Engineer: A tryptophan sits in a loop of my target, an SMI1/KNR4 family protein from Listeriaceae, and my 66-residue minibinder gathers around it.

The target is: MKITNKVLLENEFYLYSEHGGGPASYTITNGTLEILYGKQRLEFPYPYDPRAFTVWNAILTEAGEVFLIVGDWLDDDDYILKLSKNGTNHATVGYGLADFLVVNGDAYLLYTEEGVFHEDSDKASNGFSCYVLLKWDS

The starting binder is: GLSPLDQVVLDLDRRGVDPNGDDSSDAIARVMNRNGVDTDRMAAKKRAAHVNVARQNYVAALRAAA

Backbone model:
């Protein structure tokens, strides 16, 4: 088998919304990140290096903002991106992010503890030690 | 040298993994683990997205080799 070195073949992801969501894709060109979602084109300023990434979680808000959780194969430093017409904010989300939700334009990040890989050395104190929820001040 | 994705694709081919089989996602994830991509530390959504990237590149390589 011969492998040609290519950039990732898929920039597709699932975009969640209050209306159920659906398949989406992105393209970054000339400082703009464009998302194709159904028949819509959503365009946002993107002043960062246009390095390709894998989107593994994404939320479209009623206000028209898009939050993306992005990562790479071997990189443990995943990022959250808040995309809006007024600009783009980003931050590393650190290790152990499991999911997130958005309430009133603010992201809340749900983390598993490092013990997810070591399984529940269950301390039984109240049964909720496996997850931490943090607000992202975007 | 070969990228981690290229190493996974070659190993999938060497093992004869069926990219469309019912167990293909787990089989791909196991091959990813063997090649230094720690899928056991990934959130379920993150694992599924990266497994899909590996599957699509493997299918493309099989088509190019046919």
């Amino acid at each position: 088998m011969k492998i040609t070195n290519k950039v990732l073949l898929e920039n597709e992801f699932y975009l969640y919304s209050e209306h159920g969501g659906g398949p989406a894709s992105y393209t970054i060109t000339n400082g703009t990140l464009e998302i194709l979602y159904g028949k819509q084109r959503l365009e946002f300023p993107y002043p960062y290096d246009p390095r390709a990434f894998t989107v593994w979680n994404a939320i479209l808000t009623e206000a028209g903002e898009v939050f993306l959780i992005v990562g790479d194969w071997l990189d443990d430093d995943d990022y959250i991106l808040k995309l809006s017409k007024n600009g783009t904010n980003h931050a590393t989300v650190g290790y152990g992010l499991a999911d997130f939700l958005v309430v009133n334009g603010d992201a809340y990040l749900l983390y598993t503890e490092e013990g997810v890989f070591h399984e529940d050395s269950d301390k039984a104190s109240n049964g909720f030690s496996c997850y931490v929820l943090l607000k992202w001040d975007s | 040298g070969l990228s981690p994705l290229d190493q996974v694709v070659l190993d999938l081919d060497r093992r004869g993994v069926d990219p469309n089989g019912d167990d293909s996602s787990d089989a791909i994830a196991r091959v990813m683990n063997r090649n230094g991509v720690d899928t056991d530390r990934m959130a379920a959504k993150k694992r599924a997205a990266h497994v899909n990237v590996a599957r699509q590149n493997y299918v493309a390589a099989l088509r190019a080799a046919a």

Analyst: That is target Trp73, which meets all three binder helices. Helix 3 also lies against target Trp56 and nearby aspartates. Every structure and effect here is computed rather than measured. Each step is compared with the baseline, the best design so far.

Engineer: Consider the binder mutations D40T/K45L/N57D. Do they raise, lower, or preserve binding?

Analyst: They lower predicted binding sharply, leaving no reliable pose. Binder Lys45 lies against target Tyr16 and Trp56 and pairs with Asp99. Leucine cannot form that salt bridge, a plausible cause, since the other two positions hardly meet the target.

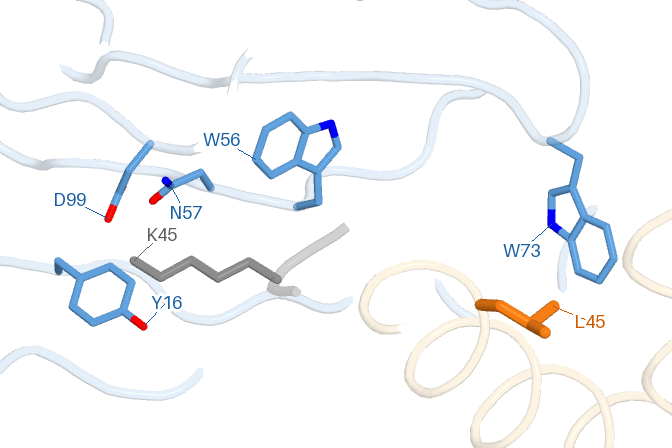
K45L is overlaid on the baseline pose, old side chain gray and new orange, with target Tyr16, Trp56 and Asp99 in blue. Each close-up shows one of several predicted models, with close polar atoms joined by dashes; the text follows the consensus of the predictions, so the two can differ.

Engineer: Is M42P/A49R/H50K worth synthesizing for tighter binding?

Analyst: No, it is predicted to bind far worse, with no clear placement. Binder Ala49 rests on target Trp56, and binder His50 on target Thr54 and Trp73. Long, charged replacements may fit poorly there, though the proline could also distort its loop.

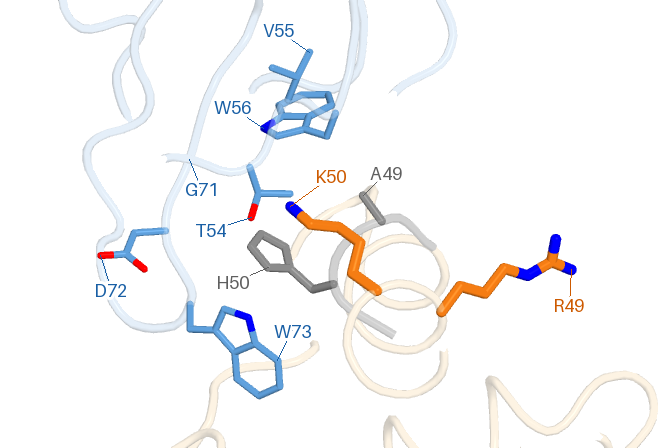
H50K and A49R are overlaid near target Thr54, Trp56 and Trp73.

Engineer: Would N20Y/H50F disrupt binding?

Analyst: No, it greatly enhances predicted binding and becomes the baseline. Binder Phe50 keeps target Thr54 and Trp73 and adds Gly71 and Asp72, while binder Arg41 gains a salt bridge to target Asp76. Binder position 20 makes no lasting contact either way, so the larger, nonpolar ring at 50 is the likelier contributor, although neither mutation is tested alone.

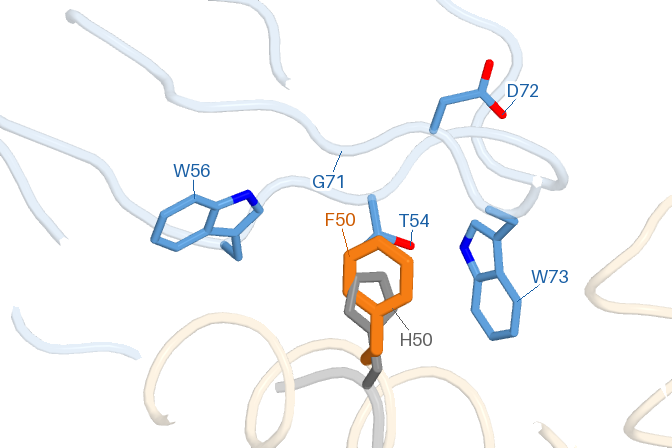
H50F is shown with target Thr54, Gly71, Asp72 and Trp73.

Engineer: What does K46N/A61W do to binding?

Analyst: Predicted binding falls steeply, and the pose is uncertain. Asparagine removes the charge that pairs binder Lys46 with target Asp78, and tryptophan may be too bulky where binder Ala61 meets target Met1.

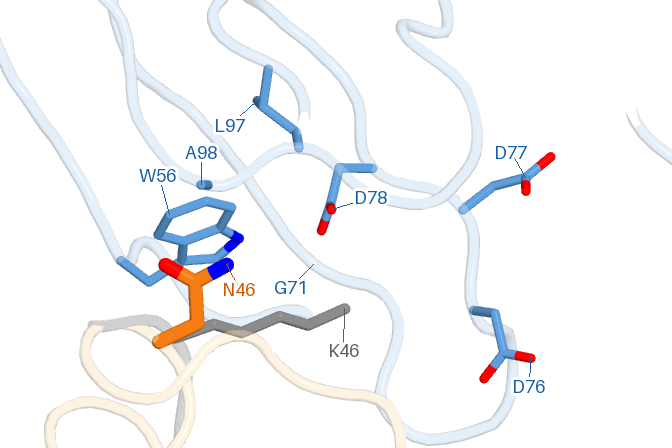
K46N is overlaid near target Trp56 and Asp78.

Engineer: Is V8M/K45Q worth making?

Analyst: No, expect much weaker binding. Binder Met8 gains packing against target Trp73. Binder Gln45 stays on target Trp56 and hydrogen-bonds to Asn57 and Asp99, but the salt bridges to target Asp99 and Asp76 disappear. Neutral hydrogen bonds seem a poor substitute for charge on this acidic surface.

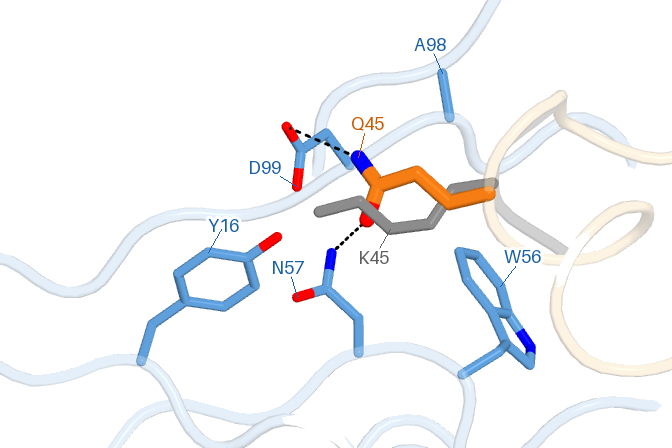
K45Q is shown with target Trp56, Asn57 and Asp99.

Engineer: Would P4I/F50R/V53F disrupt binding?

Analyst: Yes, severely in the prediction, with no dependable pose. Binder Phe50 and Val53 share target Thr54 and Trp73. A charge at one position and a bulky ring at the other could spoil that fit; the effect at binder position 4 cannot be separated.

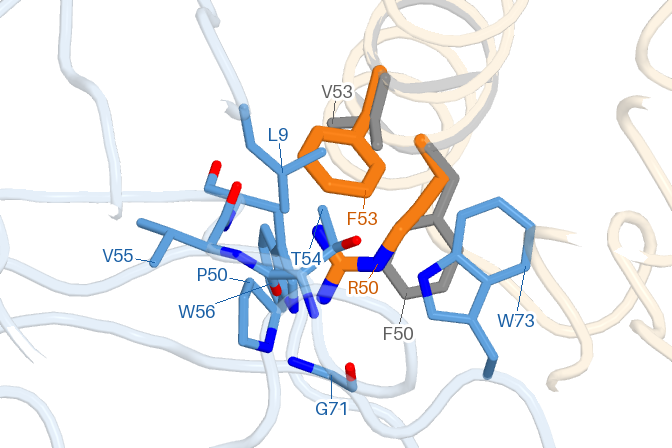
F50R and V53F are overlaid near target Thr54, Trp56 and Trp73.

Engineer: Consider F50L/V53Y/L62A. Does binding rise, fall, or hold?

Analyst: It is predicted to fall a long way, and the binder finds no settled position. Leucine lacks binder Phe50's flat face against target Trp73, tyrosine may crowd the same patch, and alanine shortens binder Leu62's reach toward target Met1.

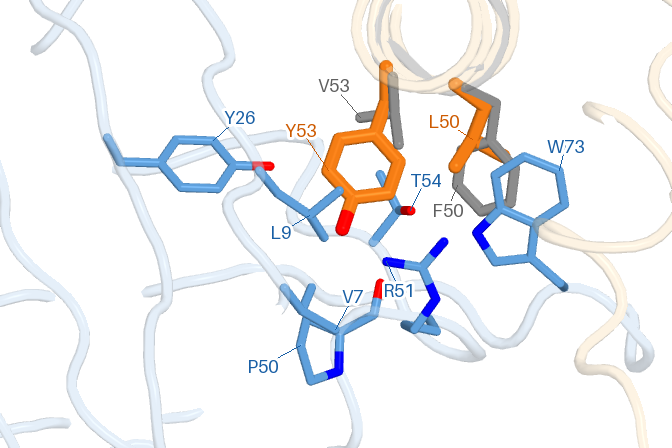
F50L and V53Y are overlaid near target Leu9, Thr54 and Trp73.

Engineer: Does S3D/A61N merit synthesis?

Analyst: No, modelled binding is far worse, without a trustworthy pose. In the baseline, binder Ser3 touches target Arg51, and binder Ala61 touches target Met1. Polar asparagine may suit that methionine poorly, but these contacts hardly explain so large a loss.

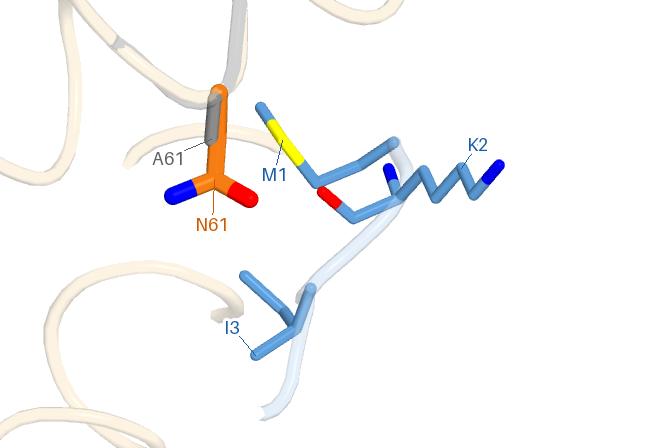
A61N is overlaid near target Met1, Lys2 and Ile3.

Engineer: Would K46S/F50Y/N52H harm binding?

Analyst: Yes, predicted binding drops heavily and the placement is unresolved. Serine cannot form a salt bridge with target Asp78, tyrosine brings a hydroxyl toward the target's Trp73 loop, and histidine may lose binder Asn52's hydrogen bond to target Asn11.

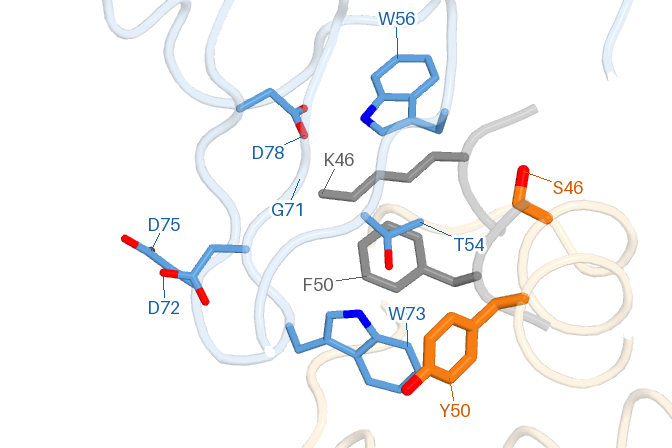
F50Y and K46S are overlaid near target Trp56, Trp73 and Asp78.

Engineer: Does K45S/K46R/F50Q raise, lower, or preserve binding?

Analyst: It lowers computed binding greatly, with no firm pose. Arginine keeps the charge at binder position 46, but target Asp99 loses its lysine partner and target Trp73 its phenylalanine neighbor. Either loss might be enough.

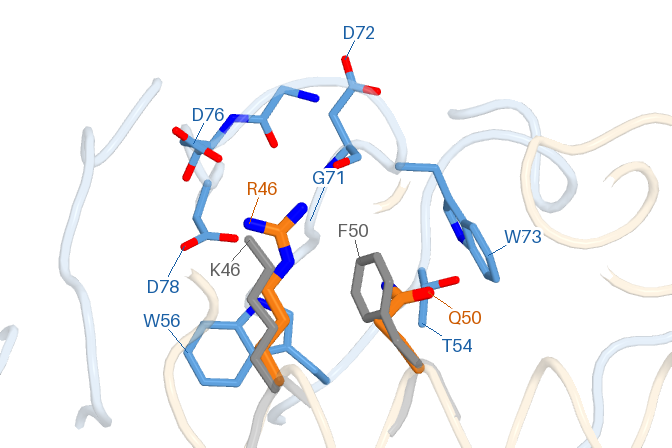
K46R and F50Q are overlaid near target Trp56, Trp73 and Asp78.

Engineer: Is S3D/L10Y worth synthesizing?

Analyst: Probably not; predicted binding looks about the same, so the baseline stays. The pose shifts, with binder position 3 releasing target Arg51 and position 10 releasing target Met1 and Ile3. Those contacts appear dispensable. Tolerance of S3D here also casts suspicion on A61N in the earlier pair.

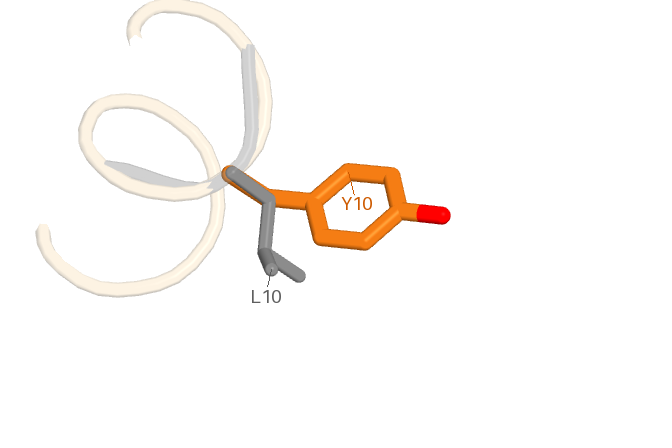
L10Y is shown with the old binder laid onto the new pose and no target residue near enough to draw.

Engineer: Would L10F/K46D disrupt binding?

Analyst: Yes, the predicted loss is large, and no pose is convincing. Binder position 10 has just tolerated an aromatic ring, so I suspect the charge reversal: binder Asp46 would face target Asp78, turning attraction into repulsion.

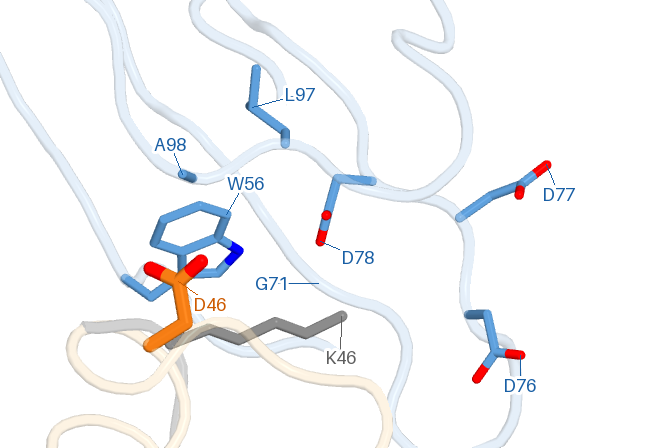
K46D is overlaid near target Asp76, Asp77 and Asp78.

Engineer: Consider K46R/F50K/V53L. Which way does binding go?

Analyst: Far down in the prediction, with the pose in doubt. Lysine replaces binder Phe50's ring with a flexible, charged chain beside target Trp73. That looks the harshest mutation, though the two conservative ones also change shape at the interface.

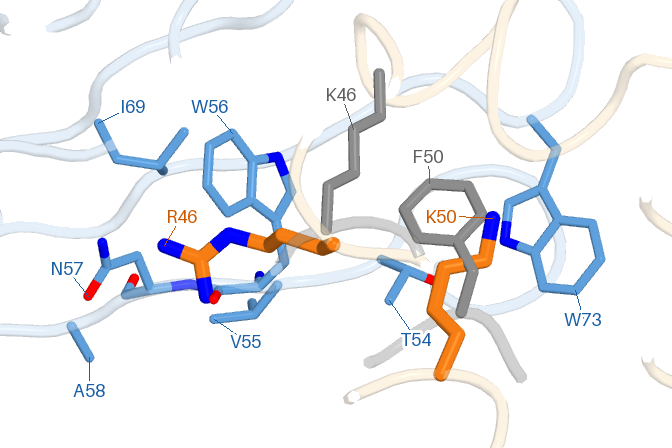
K46R and F50K are overlaid near target Thr54, Trp56 and Trp73.

Engineer: Should I make K45Y/A49Q for tighter binding?

Analyst: No, it is expected to bind much worse. Both new side chains touch target Trp56 in a shifted pose, and binder Tyr45 reaches target Ala98, but the salt bridge to target Asp99 is gone. A new one between binder Asp6 and target Lys6 apparently cannot compensate.

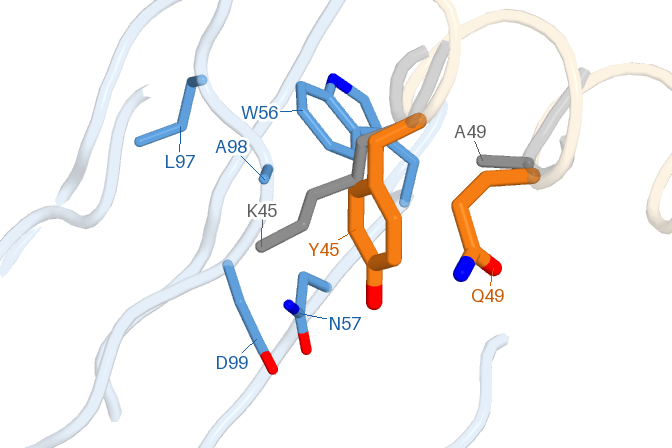
K45Y and A49Q are shown near target Trp56, Ala98 and Asp99, with the old binder laid onto the new pose.

Engineer: Would K45S/A54R weaken binding?

Analyst: Yes, drastically as modelled, leaving no credible placement. Serine has neither binder Lys45's reach across target Trp56 nor its charge for Asp99. Arginine may also crowd target Trp73, which binder Ala54 only grazes.

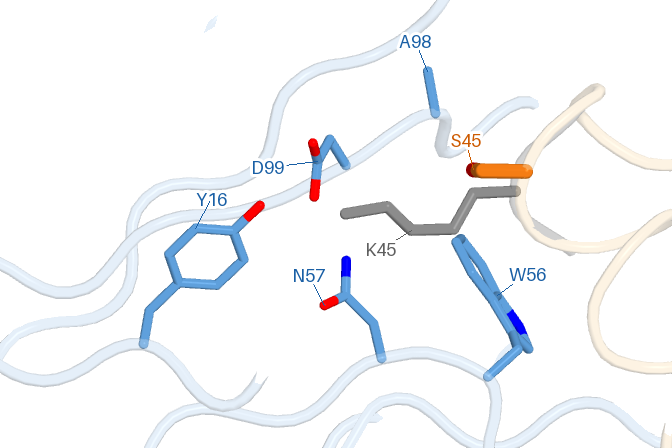
K45S is overlaid near target Trp56, Asn57 and Asp99.

Engineer: Does P4I/L5S raise, lower, or preserve binding?

Analyst: It lowers predicted binding, though less drastically. Binder Ile4 keeps proline's contacts with target Trp73 and Leu74. Binder Ser5 still touches target Trp73 but loses Arg51, so giving up leucine's nonpolar bulk is the likelier cost.

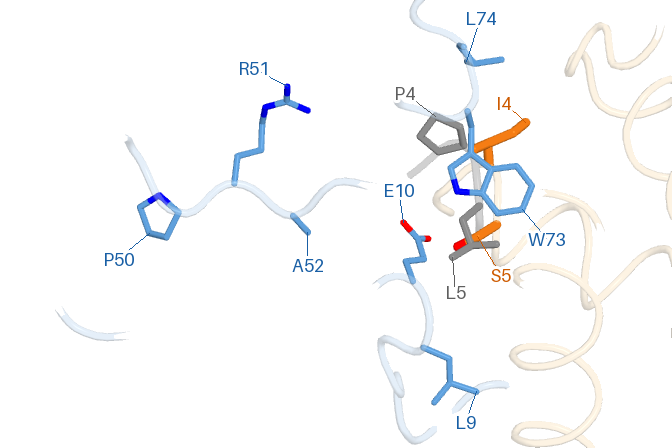
L5S and P4I are shown with target Arg51, Trp73 and Leu74.

Engineer: Is P4L/A44P/N52R worth synthesizing?

Analyst: Yes, likely worth it: predicted binding improves, making this the baseline. Binder Leu4 keeps target Trp73 and Leu74. Binder position 52 trades a hydrogen bond to target Asn11 for one to the backbone of target Glu12, and binder Arg41 gains a salt bridge to target Glu114. Binder Pro44 makes no lasting contact but might steady the start of helix 3. No single mutation can take the credit.

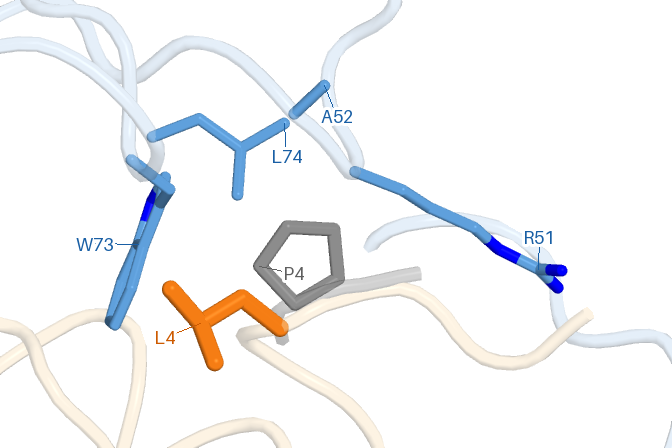
P4L is shown with target Arg51, Trp73 and Leu74.

Engineer: Would R41D/A49R/Q56R disrupt binding?

Analyst: Yes, computed binding is far weaker and the pose unreliable. Binder Arg41 bonds to target Tyr95 and Glu114, and aspartate would likely repel the latter. The arginines may crowd target Trp56 and disturb binder Gln56's hydrogen bond to the backbone of target Glu10.

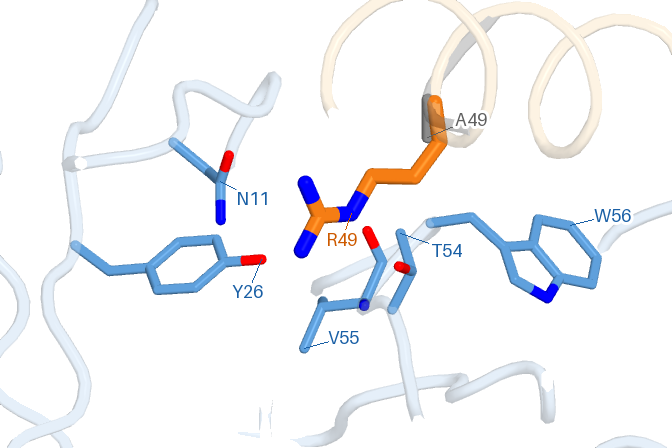
A49R is overlaid near target Asn11, Thr54 and Trp56.

Engineer: Consider F50Y/R52H/Q56R. What happens to binding?

Analyst: It is predicted to drop sharply. The pose shifts, and binder Tyr50 lies on target Trp56, away from Thr54 and the Trp73 loop. Binder positions 52 and 56 lose their hydrogen bonds to the target backbone at Glu12 and Glu10. The added hydroxyl may be hard to bury, but all three mutations could contribute.

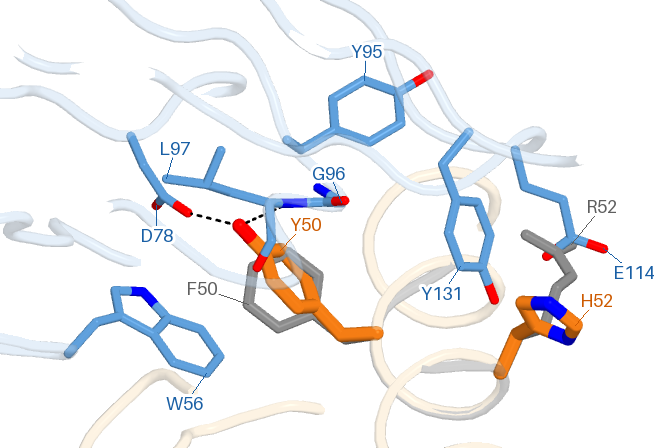
F50Y and R52H are shown with target Trp56, Asp78 and Tyr95, with the old binder laid onto the new pose.

Engineer: Which design is best overall?

Analyst: The one carrying P4L/N20Y/A44P/H50F/N52R, predicted to bind far better than the start, with a confidently modelled interface.

Its sequence is: GLSLLDQVVLDLDRRGVDPYGDDSSDAIARVMNRNGVDTDRMAPKKRAAFVRVARQNYVAALRAAA

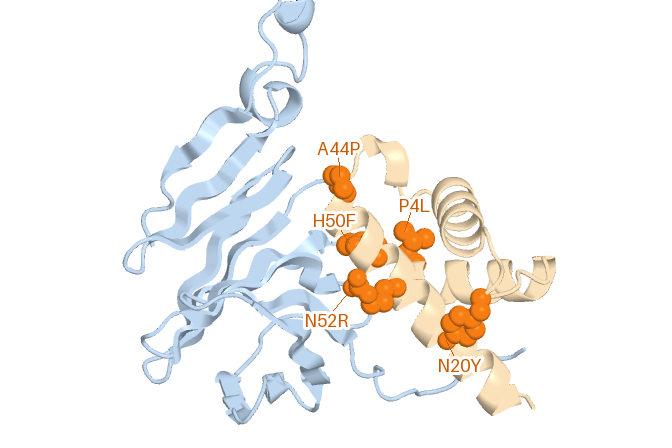
The final complex is shown with the target pale blue, the binder pale orange and side chains that differ from the start as orange spheres.

Engineer: What does this target want from a binder?

Analyst: The predictions favor nonpolar packing around the site's two tryptophans, flanked by positive charge. On the binder, that means phenylalanine at 50 and leucines at 4 and 5 against target Trp73, valine at 53 on target Thr54, and a small alanine at 49 over target Trp56. Binder Lys45, Lys46 and Arg41 pair with target Asp99, Asp78 and Glu114 respectively, while binder Arg52 and Gln56 hydrogen-bond to the target backbone.

The predictions disfavor neutralizing or reversing those three charges, enlarging binder positions 49, 53 or 61, and replacing binder Phe50, even with leucine or tyrosine. Binder positions 3 and 10 look more forgiving. Because every step combines mutations, these preferences are inferences, best supported at binder positions 45, 46 and 50.